# Nanobody variants against a Colletotrichum SnoaL-like protein

The target is a SnoaL-like domain-containing protein from Colletotrichum.

Target sequence: MDRLAATEGVEPHDSYSRMEPFSASETAIERDLRLRIRDFYRTSDRRDQDERWLDFYTPGARAKVGAQEGETRENIRQLRTAMWSTVSARKHWLTSVVGSATEKGVHVMLRGGVRRKGLDGSEDVFSWAGSAEWVRQDGEWRMDAYRVWLDPWTEIEGELPAVSHF

Starting nanobody, numbered sequentially along the chain: QVQLVESGGALVQPGGSLRLSCAASGFTISGIGFRWYRQAPGKEREWVAYITAGGSFKSYEDSVKGRFTISRDDARNTVYLQMNSLKPEDTAVYYCAKQDPELVPLGLWSWGQGTQVTVSS

Predicted structure:
Amino acid sequence: MDRLAATEGVEPHDSYSRMEPFSASETAIERDLRLRIRDFYRTSDRRDQDERWLDFYTPGARAKVGAQEGETRENIRQLRTAMWSTVSARKHWLTSVVGSATEKGVHVMLRGGVRRKGLDGSEDVFSWAGSAEWVRQDGEWRMDAYRVWLDPWTEIEGELPAVSHF
Amino acid sequence: QVQLVESGGALVQPGGSLRLSCAASGFTISGIGFRWYRQAPGKEREWVAYITAGGSFKSYEDSVKGRFTISRDDARNTVYLQMNSLKPEDTAVYYCAKQDPELVPLGLWSWGQGTQVTVSS
Repeated sequence: MDRLAATEGVEPHDSYSRMEPFSASETAIERDLRLRIRDFYRTSDRRDQDERWLDFYTPGARAKVGAQEGETRENIRQLRTAMWSTVSARKHWLTSVVGSATEKGVHVMLRGGVRRKGLDGSEDVFSWAGSAEWVRQDGEWRMDAYRVWLDPWTEIEGELPAVSHF
Repeated sequence: QVQLVESGGALVQPGGSLRLSCAASGFTISGIGFRWYRQAPGKEREWVAYITAGGSFKSYEDSVKGRFTISRDDARNTVYLQMNSLKPEDTAVYYCAKQDPELVPLGLWSWGQGTQVTVSS
């Protein structure tokens, strides 16, 4: 049992820390990516974090969420602004993350959910799948491409998980 | 061709009940979440209720909680709003709205034409 990991790497109130390792023999570089992915979704769910959120992308990255897309950081910023324009709060969680090495980094496939609260007090919940092309740039993991498919099932079977709480 | 048609609106006394229907045509409602909205004269349209595609999550605007119930019948391709203990402030045109994949990332929905509910003595 690693007590340092338990006290520093496990936060009972941090729903994003529940990501499983990429493999039983996860390398330090793979662990850094897993923690970077966690931080991406934590940052994504914060309205006041635009510049930090954009730093998860390479300058020429492409992003697509459902039918909405942007190319380059500036267009991706505009996409984020549009998605936040009707929402007062949102919370992502991950149920699966799988990575495969590529020539330039790691191709990641993801599954998860998102809960949103509208500016009018409404709520909705979506399940989703995604892919990301993570590359090393200037000593950091950044995405060259990010895509989210919205599952036509917006429902997760049974009670919403504790990690979906705002 | 794709339509949402609301029905069941009527004039009713305070304390009464109504059941609104939202009949979908041109598509099947399986896999699609639905909302009800309402608009009173001179007011902005406001959200009332939401139901997920599978029906396991429902949410309501605070003033209707405990009085209104959203439900769905996928076999009949219809969504419902059961309204109990109606009050004059519930007077409005009621609209159903569905998810649209192009609009969902933007938090926007597709609407029906509405049905009038009037609560008055």

Every structure and binding outcome described here comes from computation rather than experiment.

## CDR2 and the end of CDR3

The first trial makes G55D in the binder's CDR2, which is predicted to preserve the affinity of the starting design. G55 only grazes target E155, and the aspartate finds no steady partner. A second acid near a glutamate might repel it, but this one seems too little engaged to matter. The starting design remains the parent, the best design so far and the one on which the next mutation is made.

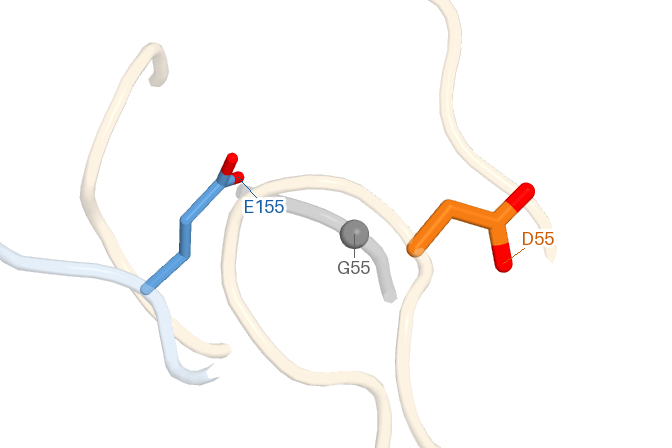
G55D near target E155, with the old residue in gray, the new one in orange and the target in blue. Each close-up shows one of several predicted models, with close polar atoms joined by dashes; the description keeps to bonds found in a majority of the models.

The T52N variant's predicted affinity stays about level with the parent's. Threonine at this CDR2 position brushes target E155, while asparagine brushes target V125 and I156. Over in CDR3, binder E102 gains a hydrogen bond to the backbone of target A67, and binder P105 loses its packing against target Q68. These small exchanges bring no clear net gain, and the parent stands.

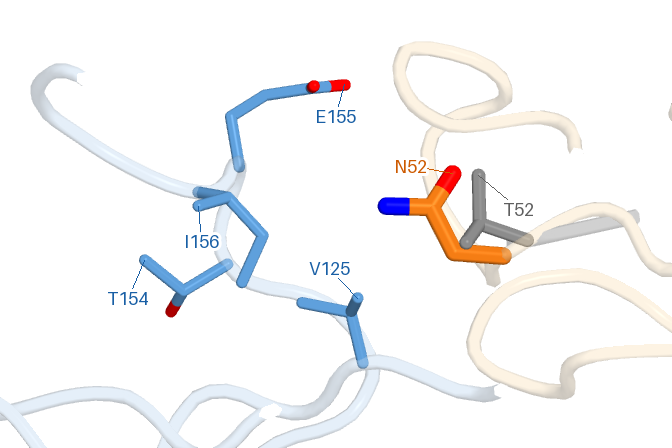
T52N with target V125, T154, E155 and I156.

Modeling suggests that with A53K and F57G together, both in CDR2, the binder loses affinity. In the parent, A53 lies lightly against target P152, T154 and E155, and the F57 ring rests on target V125 and L160. The variant cannot be placed on the target with confidence, so there are no new contacts to read. Stripping a ring from a hydrophobic patch is a plausible cost, as is introducing a long, charged lysine, but this trial cannot separate the two. Neither is kept.

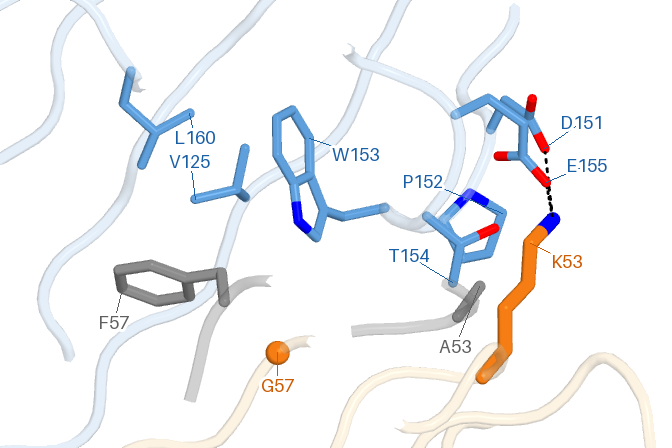
A53K and F57G with target residues including V125, P152, T154, E155 and L160.

Pairing T52N with the CDR3 mutation G107N gives a predicted improvement in binding. N52 now packs against target V125. Where G107 only skimmed target T86 and R116, N107 lies against T86 and hydrogen-bonds to its backbone, as a small amide side chain is well suited to do. Binder F57 adds contact with target D124, and binder S59 and E102 bond to the backbone of target E123 and A67 respectively, although binder P105 again leaves target Q68.

Since T52N alone changes little, the gain probably comes from G107N, by itself or in concert with N52. The double mutant becomes the parent.

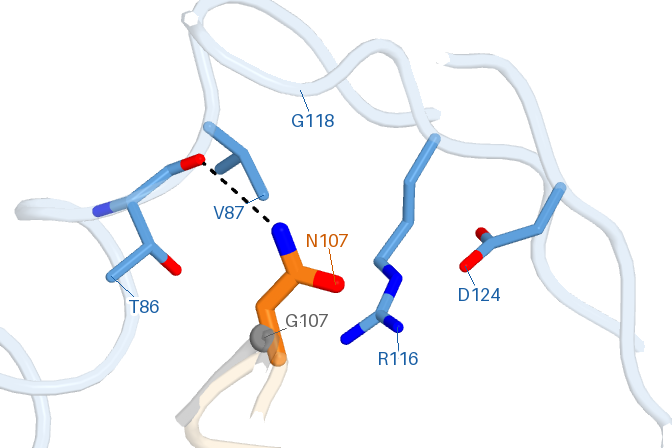
G107N with target T86, V87, R116, G118 and D124.

## Around target L150 and the E123–F126 strand

For binding to the target, P101D in CDR3 is predicted to be detrimental. The proline sits against target L150, a contact the aspartate hardly makes. The binder shifts, and although its Q99 gains a bond to the backbone of target V125, hydrogen bonds are lost from binder R35, E102 and V104 to target S122, A67 and R116 respectively. A carboxylate is a poor partner for leucine, and the proline's rigidity may also help shape the loop. P101 stays.

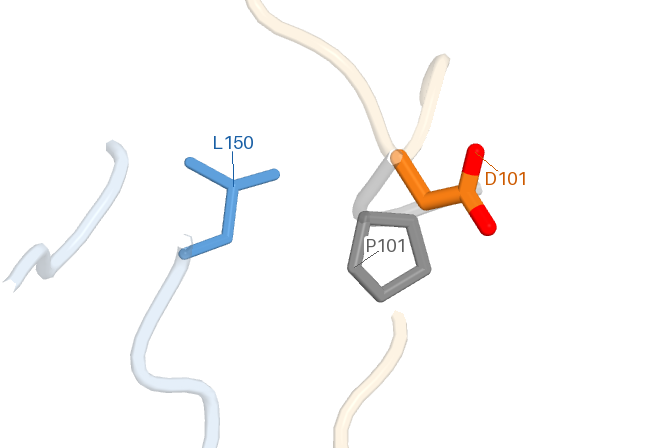
P101D beside target L150.

Y50V in CDR2, compared with the parent, is predicted to reduce affinity. The tyrosine lies along the target strand, packing against D124 and hydrogen-bonding to the backbone of V125. Valine does neither and just reaches target E123. Some packing is gained in CDR3, but the backbone bond between binder E102 and target A67 goes. Either the ring or its hydroxyl could be what is missed, and the parent keeps Y50.

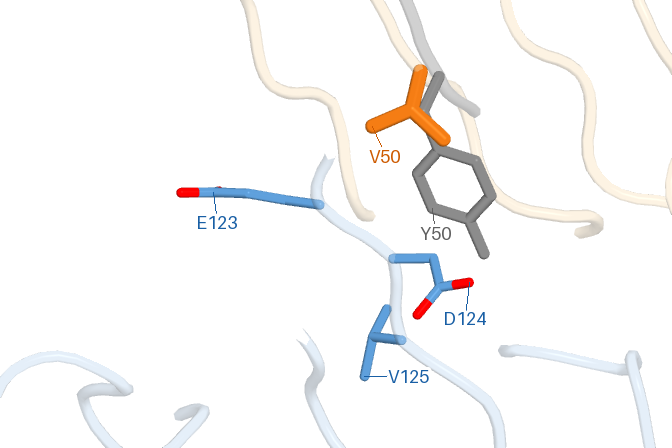
Y50V with target E123, D124 and V125.

With V104D in CDR3, the computed affinity sinks below the parent's. V104 nestles against target F126 and L150, and its backbone bonds to target R116. The aspartate gives all this up for a glancing contact with target Q68, and binder Y50 and E102 lose their bonds to the target backbone too. The likely problem is the cost of taking a charge out of water and setting it against nonpolar side chains. The mutation is dropped.

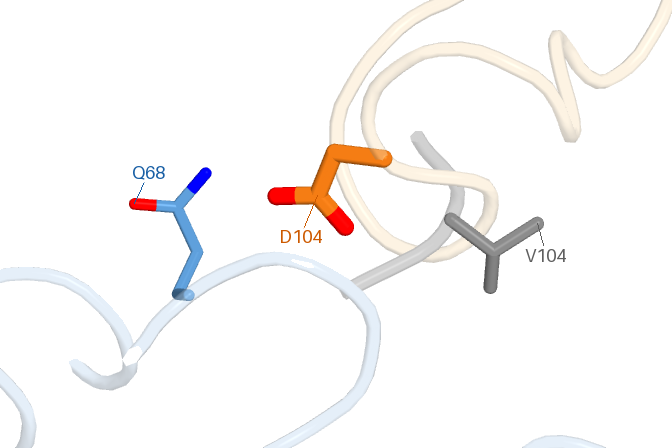
V104D near target Q68, with the old binder superimposed on the new pose.

With V104W at the same position, modeling suggests that the binder gains affinity. The indole keeps the contacts with target F126 and L150 and extends to target V65, G66 and V148. The backbone bond to target R116 now comes from binder P105. Binder N107 loses its hold on target T86, and binder E102 gives up a bond to target A67, but the broader packing apparently outweighs these losses. Together with the aspartate result, this points to a hydrophobic pocket that valine only partly fills. W104 is carried forward.

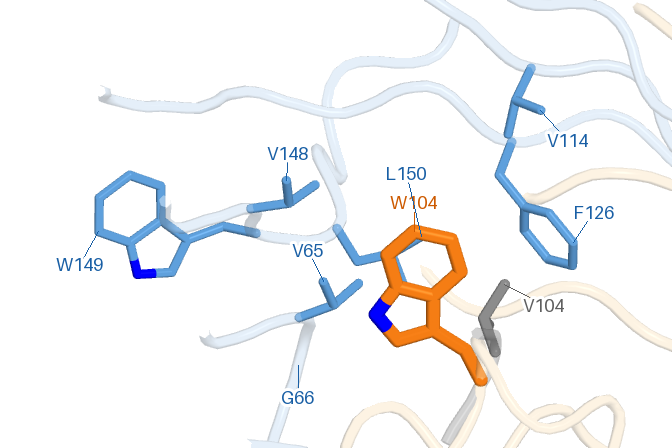
V104W among target residues including V65, G66, F126, V148 and L150.

Back in CDR2, Y50F is predicted to be a wash. Phenylalanine still packs against target D124 but has no hydroxyl to offer the backbone of target V125. That hydrogen bond therefore looks dispensable, which suggests that valine suffered mainly from lacking the ring. With no clear gain, the parent retains tyrosine.

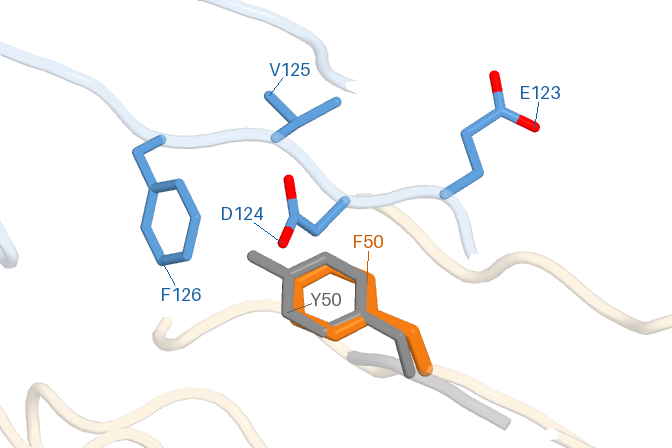
Y50F with target E123, D124, V125 and F126.

## The target's V65–Q68 segment and the face opposite CDR2

P105A in CDR3 is predicted to be beneficial for binding. Alanine keeps the proline's packing against target V65 and M83, though this position no longer bonds to target R116. Next door, the backbone of binder L106 gains a hydrogen bond to target T86. Binder Q99 moves from target F126 to L150, and binder F57 loses contact with target D124.

The alanine's own contacts do not explain the gain. Possibly, releasing the proline's backbone constraint lets the loop settle better around W104. This variant becomes the parent.

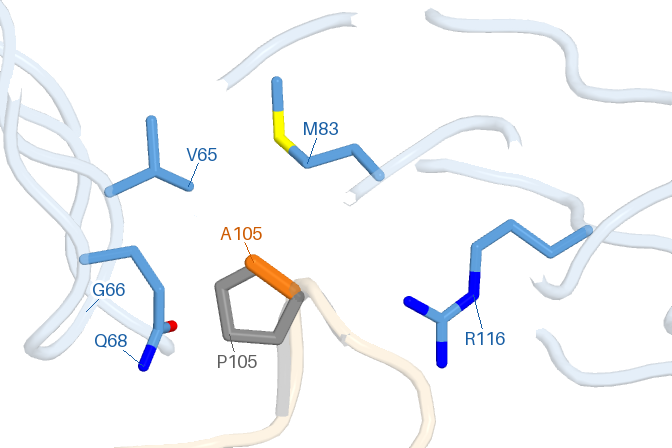
P105A with target V65, G66, Q68, M83 and R116.

Y50K, compared with this parent, is predicted to reduce affinity sharply. The lysine trades the tyrosine's contacts for salt bridges to target D124 and E155 and a hydrogen bond to the backbone of target E123. That looks attractive locally, but the whole binder moves. Its framework residues Y37 and W47 engage target D120, while F57 comes off target V125 and L160 and S56 loses its bond to the backbone of target I156. The new charge pairs apparently cannot repay the lost aromatic packing, and Y50 stays.

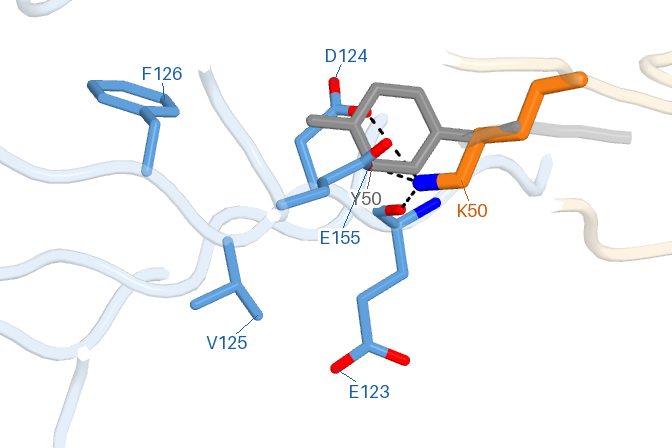
Y50K with target E123, D124, V125, F126 and E155.

The L103Y variant's affinity is expected to stay level with the parent's. Leucine at this CDR3 position scarcely meets target Q68, whereas tyrosine packs against both A67 and Q68 of the target. The added contact brings no clear benefit, perhaps because a ring laid on this partly polar surface buries little that is hydrophobic. The parent keeps L103.

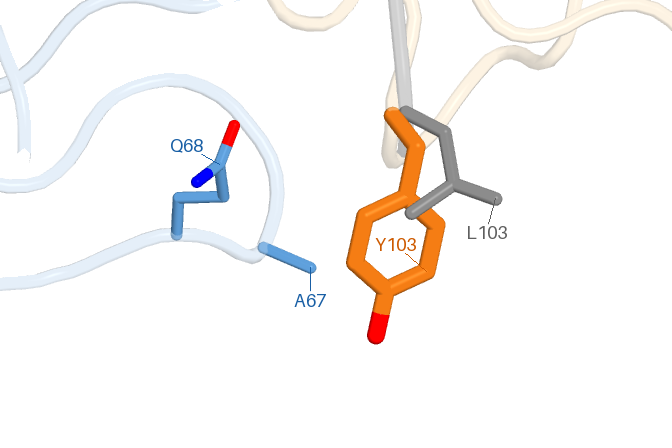
L103Y beside target A67 and Q68.

Modeling suggests that with F57L in CDR2 the binder loses a great deal of affinity. Phenylalanine spans target E123, V125 and L160. Leucine still reaches V125 and L160, but it misses E123, and the pose changes. Binder S56 and S59 lose their bonds to the backbone of target I156 and E123, and new contacts from binder R35 and Q99 do not compensate. Hydrophobicity alone seems insufficient here, and the broad, flat ring may be what holds CDR2 in register. F57 is retained.

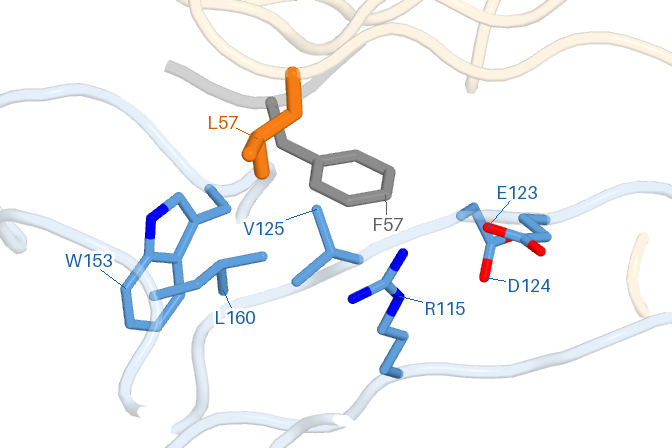
F57L with target residues including E123, V125 and L160.

L103N combined with W104V, in CDR3, gives a large predicted impairment. Asparagine 103 grazes target Q68 much as leucine does. Valine 104 keeps target F126 and L150 and the backbone bond to target R116, but gives up the tryptophan's reach to target V65, G66, V148 and W149. The backbone bond between binder E102 and target A67 is also among the losses.

The earlier single mutation V104W makes removal of the indole the likelier cause, although L103N is untested alone and may contribute. Neither mutation is carried forward.

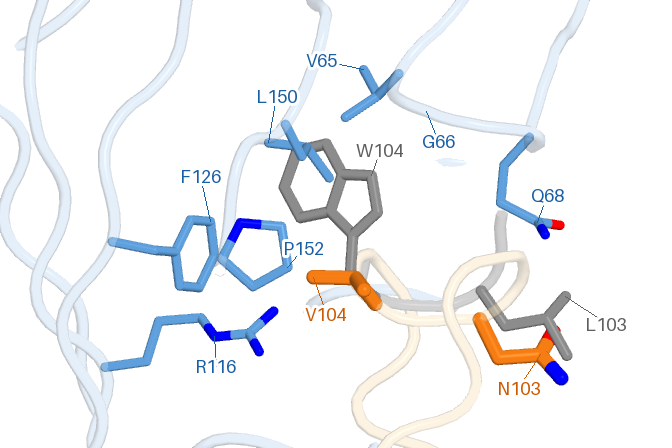
L103N and W104V with target residues including V65, G66, Q68, F126 and L150.

For binding to the target, Y50L is predicted to be strongly detrimental. Leucine still packs against target D124 and loses the bond to the backbone of target V125, so its local contacts resemble those of phenylalanine. Here, however, the binder shifts, bringing its R35 and Y37 to target D120. Binder S56 lets go of target I156, Q99 of target L150 and W104 of target G66. With valine, lysine and leucine all disfavored and phenylalanine tolerated, the simplest reading is that position 50 needs an aromatic ring. The parent is unchanged.

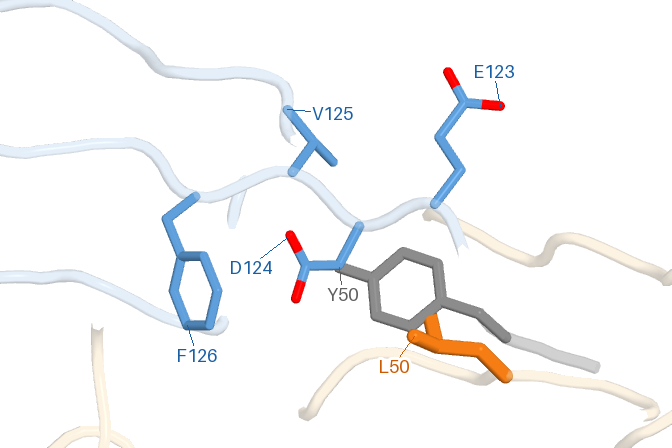
Y50L with target E123, D124, V125 and F126.

## The interface as a whole

The best design overall is the parent established by the P105A trial, carrying T52N, V104W, P105A and G107N. It is predicted to bind far better than the starting design, and its interface is modeled with confidence.

Final sequence: QVQLVESGGALVQPGGSLRLSCAASGFTISGIGFRWYRQAPGKEREWVAYINAGGSFKSYEDSVKGRFTISRDDARNTVYLQMNSLKPEDTAVYYCAKQDPELWALNLWSWGQGTQVTVSS

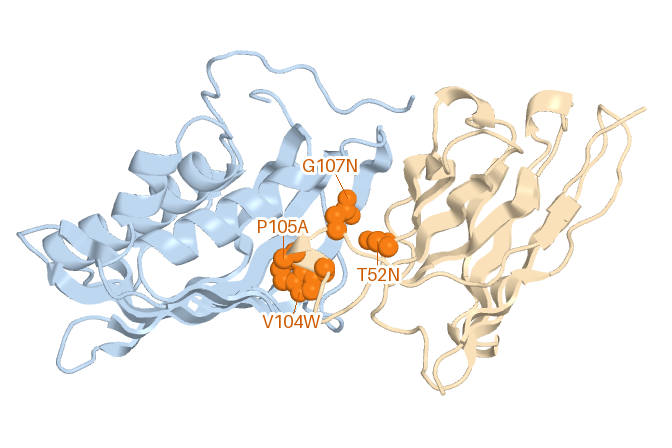
The final complex, with the target in pale blue, the binder in pale orange and the side chains of T52N, V104W, P105A and G107N as orange spheres.

The predictions favor a binder anchored by aromatic side chains. In CDR3, position 104 does best with tryptophan, which covers target V65, G66, F126, V148, W149 and L150. In CDR2, position 50 wants tyrosine or phenylalanine against target D124, and position 57 wants phenylalanine across target E123, V125 and L160.

Around these anchors, the models favor proline over aspartate at binder position 101 and, with W104 present, alanine at 105 against target V65 and M83. They also favor asparagine at 107, introduced alongside N52, which ends up bonded to target R116. Binder R35 pairs with target D124, W47 rests on target G121 and S122, and L106 meets target A82, M83 and T86, though no trial tests these positions. Aspartate at binder position 55 and tyrosine at 103 make little predicted difference.

The changes to avoid are acidic residues facing the hydrophobic surface around target L150, a small side chain at 104, and non-aromatic replacements at 50 or 57, even when they keep some packing or add salt bridges.